Interviewer: The target is an S23 ribosomal protein from the PVC group, and the site lies on a helical surface.

Its sequence is: MTQGYRQLEVWKQGKQIAVQIYRITNGPPWDRDWGLRDQVRRAAVSIPSNIGEGDARGSNRDSIRFFRIALGSLAELETQLEIAQEIGYLPPDQLRQLAVDLQLLGARLGALIRSRSDT

The starting minibinder is: MKEKKKELIEAAEKFLENKSLKTAEDYKAALQKIYEEFKKVTEDEEAIKLRKRVAVHIQEFDDIDDVKRIANFMVSMVIDELIEELKEEQ

Predicted starting complex, target first:
């Protein structure tokens, strides 16, 4: 089996979150605020994209660089979702579900970085 | 029940302030205890399910900084839920 990053839990979870962000942001009120909608979607897609690219690299140093970009995108998405909730675009319950997913994803990605740092 | 919710909020706040926990396992054990007490007092089954996901998945981690962040995040959600439930009883 040669599709290694597709087996990574961080990639699977990142992809699931990105799909959910697209579903959540499809329609009102998001379709009237293209700026924030585009930002959350870009941040969300960037997470699994950089995980996949990092895992496909030929060295641990290159992999870690991309995983850290994914961590930055995760922090960006967390910030944008909190803003969205405070301005009424995102129900508090939905933010709580996403926040749990993002906290777990961040920790898993950190563990992956540490694993690749030791080798 | 109202008093038990207030007692749990106080315990959870002390957990967030506690500097004496030294290991990932200490945080996991304290979190599990708070989760079990939360199950007994909360009125919201969906709140239980969400916190259960964290209590289960935190076991995957061994790094104290990751475990501390996850535990503190979950304990804060326990406090928030119980505060909201107490407001609704008025």
């Amino acid at each position: 089996m040669t599709q290694g990053y597709r087996q990574l839990e961080v990639w699977k979870q990142g992809k699931q979150i990105a799909v959910q962000i697209y579903r959540i942001t499809n329609g009102p009120p998001w379709d009237r605020d293209w700026g924030l909608r585009d930002q959350v979607r870009r941040a969300a897609v960037s997470i699994p994209s950089n995980i996949g690219e990092g895992d496909a690299r030929g060295s641990n140093r290159d992999s870690i660089r991309f995983f850290r970009i994914a961590l930055g995108s995760l922090a960006e998405l967390e910030t944008q979702l909190e803003i969205a909730q405070e301005i009424g675009y995102l129900p508090p319950d939905q933010l709580r579900q996403l926040a749990v997913d993002l906290q777990l994803l961040g920790a898993r990605l950190g563990a992956l970085i540490r694993s690749r740092s030791d080798t | 029940m109202k008093e038990k919710k207030k007692e749990l909020i106080e315990a959870a706040e002390k957990f967030l302030e506690n500097k004496s926990l030294k290991t990932a396992e200490d945080y996991k054990a304290a979190l599990q205890k708070i989760y079990e007490e939360f199950k007994k007092v909360t009125e919201d089954e969906e709140a239980i399910k969400l916190r259960k996901r964290v209590a289960v998945h935190i076991q995957e981690f061994d790094d104290i900084d990751d475990v501390k962040r996850i535990a503190n995040f979950m304990v804060s959600m326990v406090i928030d839920e119980l505060i909201e439930e107490l407001k609704e009883e008025q």

How do they meet?

Designer: Helices 3 and 4 of the binder cover the target's hydrophobic Val100, Leu104 and Ala107, which are bordered by Arg96, Asp101, Arg108 and Arg114. The binder has 90 residues, so any higher number belongs to the target. All structures and outcomes here are computed predictions, untested by experiment.

Interviewer: Each variant builds on the best design so far, the parent sequence. What about His57 to Asn, Asp63 to Glu and Met77 to His?

Designer: The modelled interaction gets weaker. Asn57 keeps histidine's contacts, but Glu63 only grazes Arg114, and position 77 shifts from Val100 to Arg96. This variant alone cannot separate their effects.

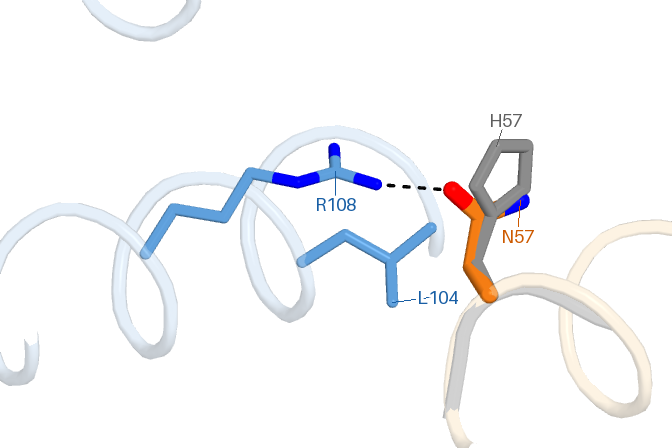
His57 to Asn, with the old side chain gray, the new one orange, and target Leu104 and Arg108 blue. Throughout, dashed lines are the polar contacts of just the one model drawn; the text follows the consensus of the predictions, so the two can differ.

Interviewer: And Phe61 to Tyr?

Designer: It is a much poorer predicted binder. Phe61, in the binder's loop, rests against Ala107 and Arg108. The variant has no reliable placement, perhaps because the added hydroxyl is hard to accommodate there.

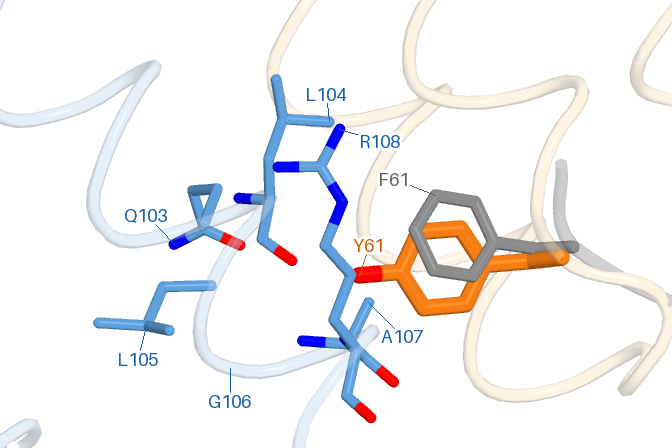
Phe61 to Tyr, overlaid on the parent's pose near target Ala107 and Arg108.

Interviewer: What does Met77 to His do alone?

Designer: The modelled interface deteriorates sharply. Methionine lies against Val100, whereas histidine only brushes Arg96 and Ala99. Lost hydrophobic contact may outweigh a new salt bridge from binder Glu81 to Arg96.

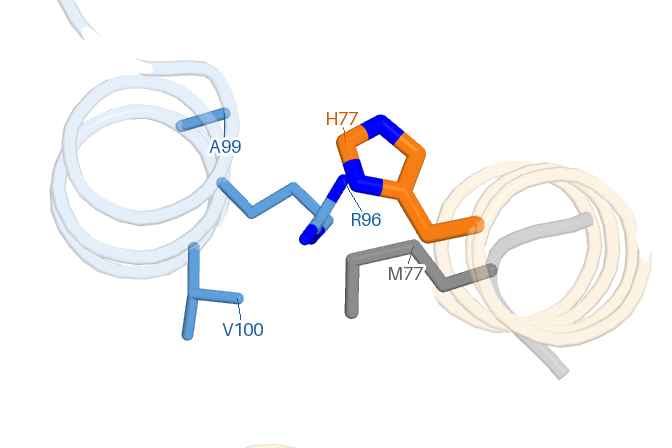
Met77 to His, with target Arg96, Ala99 and Val100.

Interviewer: And His57 to Asn alone?

Designer: Predicted binding is essentially unchanged, so the parent sequence stays. Both side chains touch Leu104 and hydrogen-bond to Arg108, suggesting that the amide can stand in for the ring.

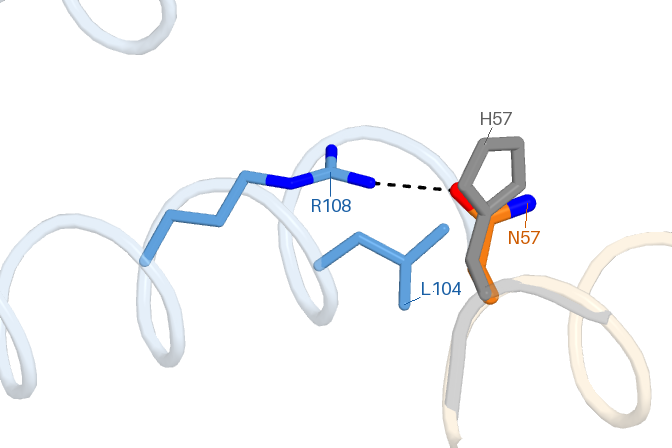
His57 to Asn, with target Leu104 and Arg108.

Interviewer: What about Arg53 to Gly?

Designer: The modelled interaction gets far weaker, with no dependable pose. Glycine cannot make arginine's salt bridge to Asp101, and its flexibility may also loosen helix 3.

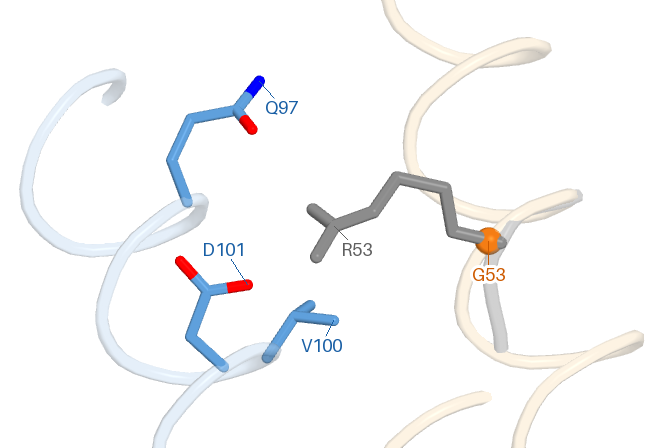
Arg53 to Gly, overlaid on the parent's pose near target Asp101.

Interviewer: Arg53 to Tyr, with Ala55 to Leu and Asp63 to Glu?

Designer: The modelled interface is about as good as before, and nothing carries forward. Tyr53 replaces the Asp101 salt bridge with a hydrogen bond and covers Val100 and Leu104. Glu63 loses Arg114, while position 55 has no consistent contact either way. Gains and losses may cancel.

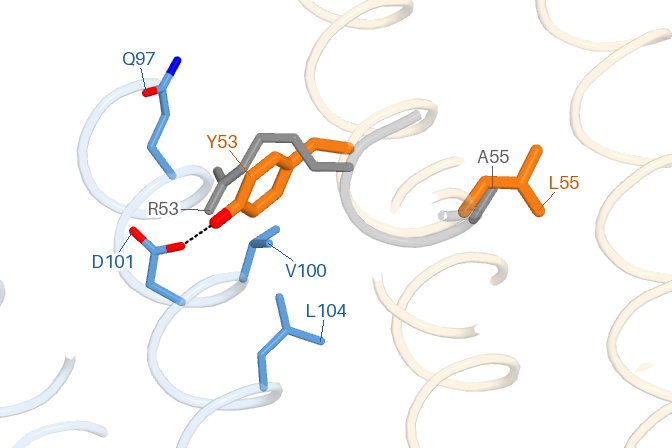
Arg53 to Tyr and Ala55 to Leu, with target Val100, Asp101 and Leu104.

Interviewer: How does Leu50 to Lys fare?

Designer: It makes a far poorer predicted binder, whose placement is uncertain. Leu50 nestles against Arg96, Gln97 and Val100. Lysine probably sacrifices that packing while bringing positive charge near an arginine.

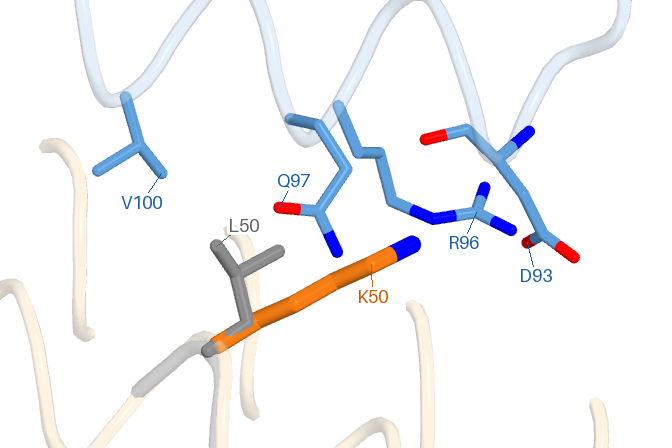
Leu50 to Lys, overlaid on the parent's pose near target Arg96, Gln97 and Val100.

Interviewer: Suppose Arg53 to Tyr comes with His57 to Asn and Met77 to His?

Designer: The modelled interaction weakens greatly. Tyr53 again reaches Val100 and Leu104, and Asn57 preserves its contacts, but His77 leaves Val100 for Arg96. Given its effect alone, His77 is the likeliest cause.

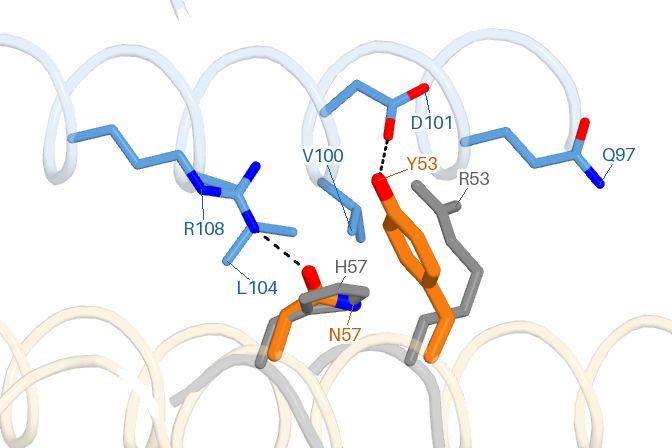
Arg53 to Tyr and His57 to Asn, with target Val100, Asp101, Leu104 and Arg108.

Interviewer: What about Arg53 to Val, His57 to Arg and Asp66 to Trp?

Designer: The modelled interface deteriorates badly, leaving no trustworthy pose. The substitutions remove the salt-bridge partners of Asp101 and Arg114 and could put positive charge beside Arg108. Any of these might contribute.

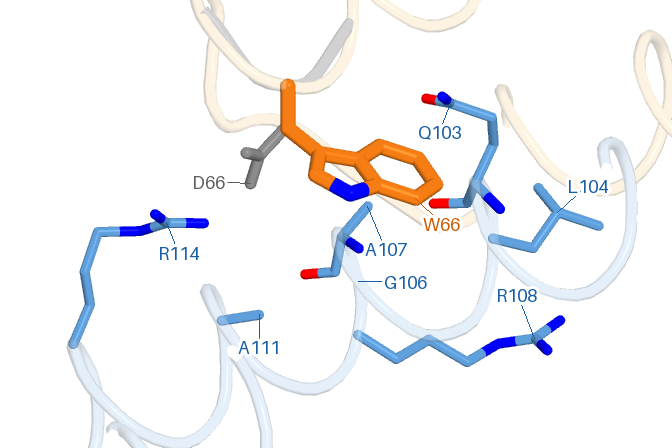
Asp66 to Trp, overlaid on the parent's pose near target Ala107 and Arg114.

Interviewer: And Arg53 to Tyr, Arg69 to Gly and Phe73 to Leu?

Designer: This is a better predicted binder, and it becomes the parent sequence. Tyr53 trades the Asp101 salt bridge for contact with Val100 and Leu104. Leu73 keeps phenylalanine's contacts with Ala99, Val100 and Gln103, and position 69 still only skims Gln103. Binder Phe61 now reaches Leu104, as does Ile70, which leaves Ala107. Fuller coverage of Leu104 may help, but no single substitution can take the credit.

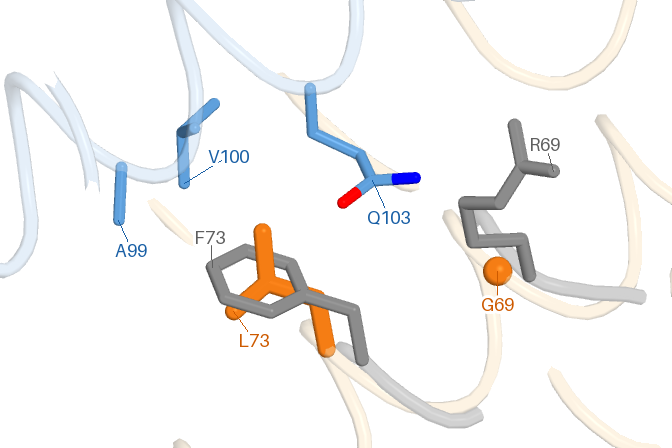
Phe73 to Leu and Arg69 to Gly, with target Ala99, Val100 and Gln103.

Interviewer: What does Met77 to His do in this parent sequence?

Designer: The modelled interaction gets weaker. Methionine touches both Arg96 and Val100 here, and histidine keeps only Arg96. Once more, a new Glu81 salt bridge to Arg96 apparently fails to compensate.

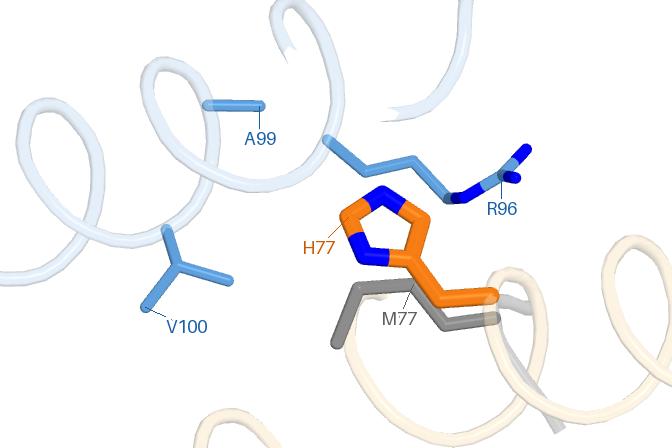
Met77 to His, with target Arg96, Ala99 and Val100.

Interviewer: Leu50 to Tyr, Arg51 to Glu and Tyr53 to Leu?

Designer: Together they give a much poorer predicted binder with no settled pose. Glu51 might relieve the repulsion between Arg51 and Arg96, but the other substitutions reshape two side chains covering Val100, possibly spoiling the fit.

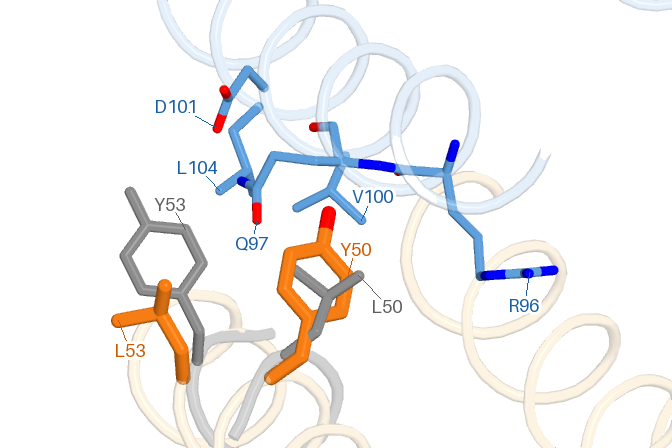
Leu50 to Tyr and Tyr53 to Leu, overlaid on the parent's pose near target Arg96, Val100 and Leu104.

Interviewer: What about Asp63 to Glu by itself?

Designer: The modelled interface deteriorates severely, and the binder cannot be placed reliably. In this parent sequence, Asp63 forms a salt bridge with Arg114. Glutamate keeps the charge, so its length may be the problem, although an earlier combination tolerates it.

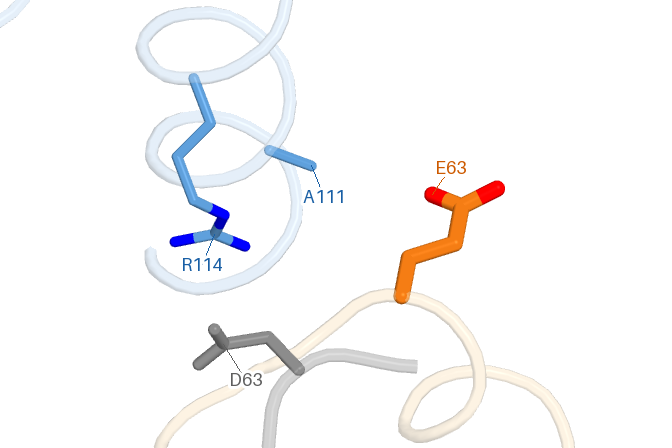
Asp63 to Glu, overlaid on the parent's pose near target Ala111 and Arg114.

Interviewer: And Tyr53 to Arg, His57 to Pro and Met77 to Leu?

Designer: The modelled interaction becomes much weaker. Arg53 regains the Asp101 salt bridge but gives up tyrosine's packing, Leu77 loses Val100, and Phe61 loses Leu104. Pro57 still touches Leu104, though proline may distort helix 3.

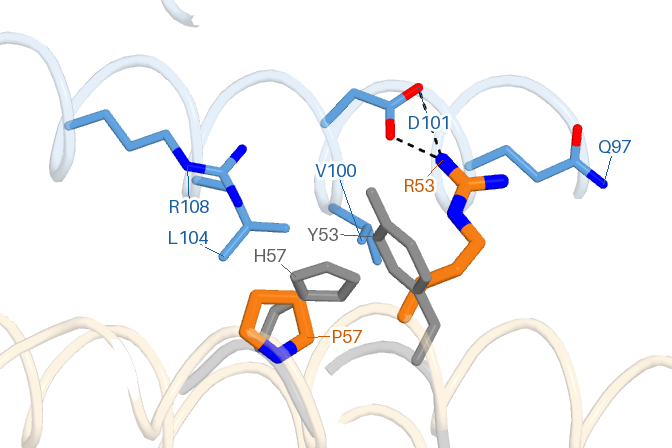
Tyr53 to Arg and His57 to Pro, with target Val100, Asp101 and Leu104.

Interviewer: How about Ile70 to Met?

Designer: That is a far poorer predicted binder. Both residues touch Leu104, so the contacts do not explain it. Isoleucine's branched, less flexible shape may matter.

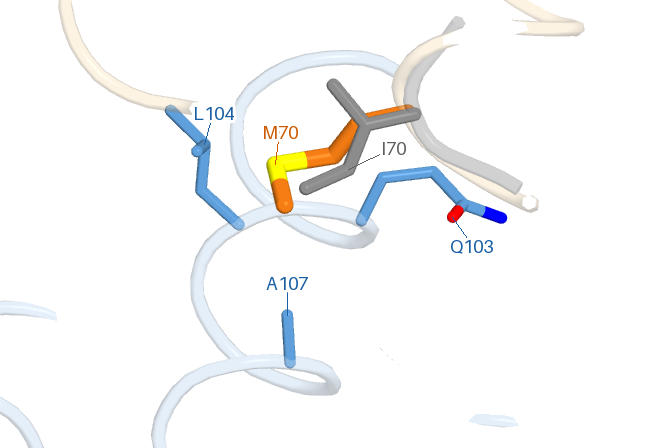
Ile70 to Met, with target Gln103, Leu104 and Ala107.

Interviewer: Glu60 to Tyr?

Designer: The modelled interaction weakens sharply, and no convincing pose emerges. Glu60 pairs with the positive charge of Arg108, a salt bridge that neutral tyrosine cannot supply.

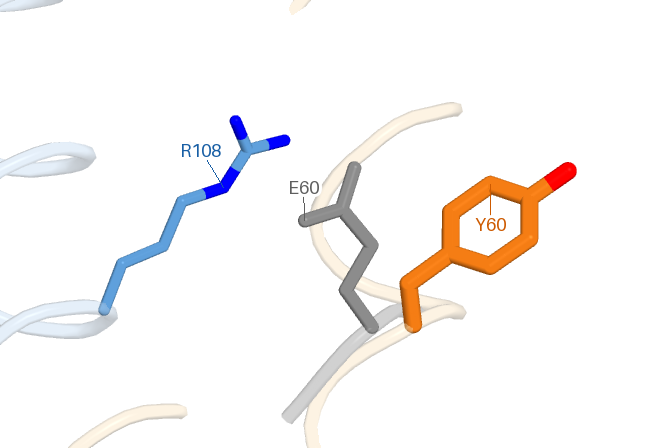
Glu60 to Tyr, with target Arg108.

Interviewer: What happens with Leu50 to Val, Glu60 to Asp and Asp66 to Ser?

Designer: The modelled interface deteriorates greatly, with placement again uncertain. All three side chains shorten. Val50 may fall short of Val100 and Asp60 of Arg108, while Ser66 lacks the charge to pair with Arg114. Their separate effects are unknown.

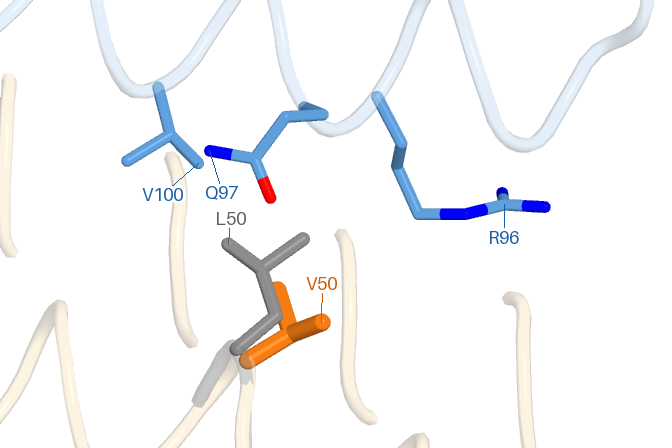
Leu50 to Val, overlaid on the parent's pose near target Arg96, Gln97 and Val100.

Interviewer: And Asp80 to Asn?

Designer: The variant is a poorer predicted binder. Neither residue consistently touches the target, so contacts offer no explanation. Losing negative charge might reduce longer-range attraction to this arginine-rich site.

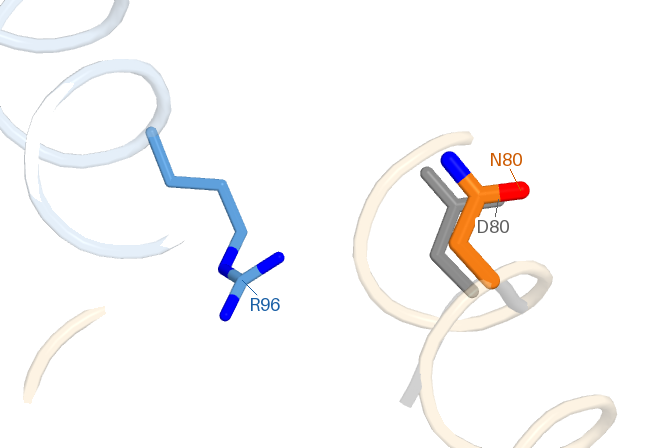
Asp80 to Asn, with target Arg96.

Interviewer: What about Val78 to Ala?

Designer: The modelled interaction gets stronger, and the substitution is kept. Position 78 has no lasting target contact before or after, so the effect seems indirect. Binder Glu81 gains packing and a salt bridge with Arg96, and Arg51 no longer sits near that arginine, although binder Asp44 approaches the like-charged Asp93. A smaller side chain may let helix 4 settle differently.

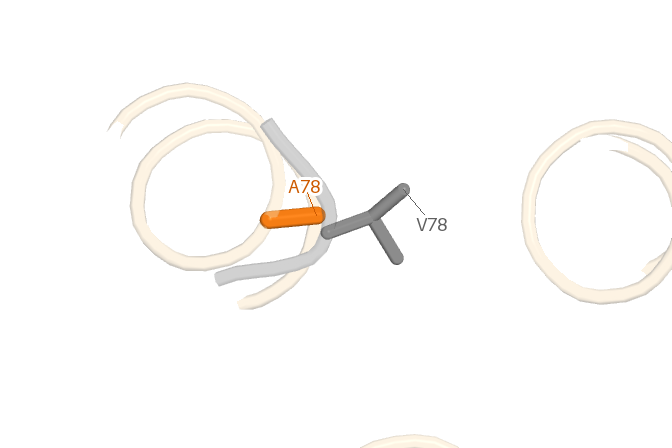
Val78 to Ala, with no target residue close enough to be drawn.

Interviewer: Which design is best overall?

Designer: The one carrying Arg53 to Tyr, Arg69 to Gly, Phe73 to Leu and Val78 to Ala. It is a better predicted binder than the start, with a confidently modelled interface.

Its sequence is: MKEKKKELIEAAEKFLENKSLKTAEDYKAALQKIYEEFKKVTEDEEAIKLRKYVAVHIQEFDDIDDVKGIANLMVSMAIDELIEELKEEQ

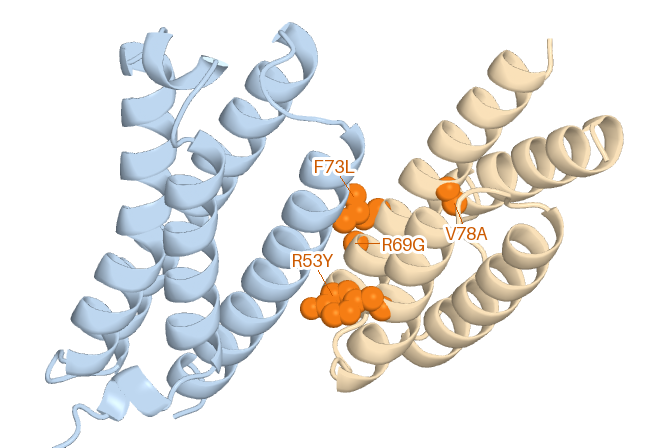
The final complex, with the target pale blue, the binder pale orange, and side chains that differ from the start as orange spheres.

Interviewer: So what does this target want from a binder?

Designer: The predictions favor a hydrophobic centre with acidic edges. On the binder, Leu50, Tyr53, Val54, Leu73 and Met77 surround the target's Val100, while Tyr53, His57, Phe61 and Ile70 cover its Leu104. Around them, Glu60 pairs with Arg108, Asp66 pairs with Arg114 with Asp63 alongside, and Glu81 and Glu84 meet Arg96. Position 57 accepts asparagine in the starting design, and alanine is preferred to valine at 78, away from direct contact.

They disfavor lysine at 50, glycine at 53, histidine at 77 and the neutral replacements tried at 60 and 80. Shape appears to matter alongside chemistry, since even Phe61 to Tyr, Asp63 to Glu and Ile70 to Met, each made alone, greatly weaken the modelled interaction.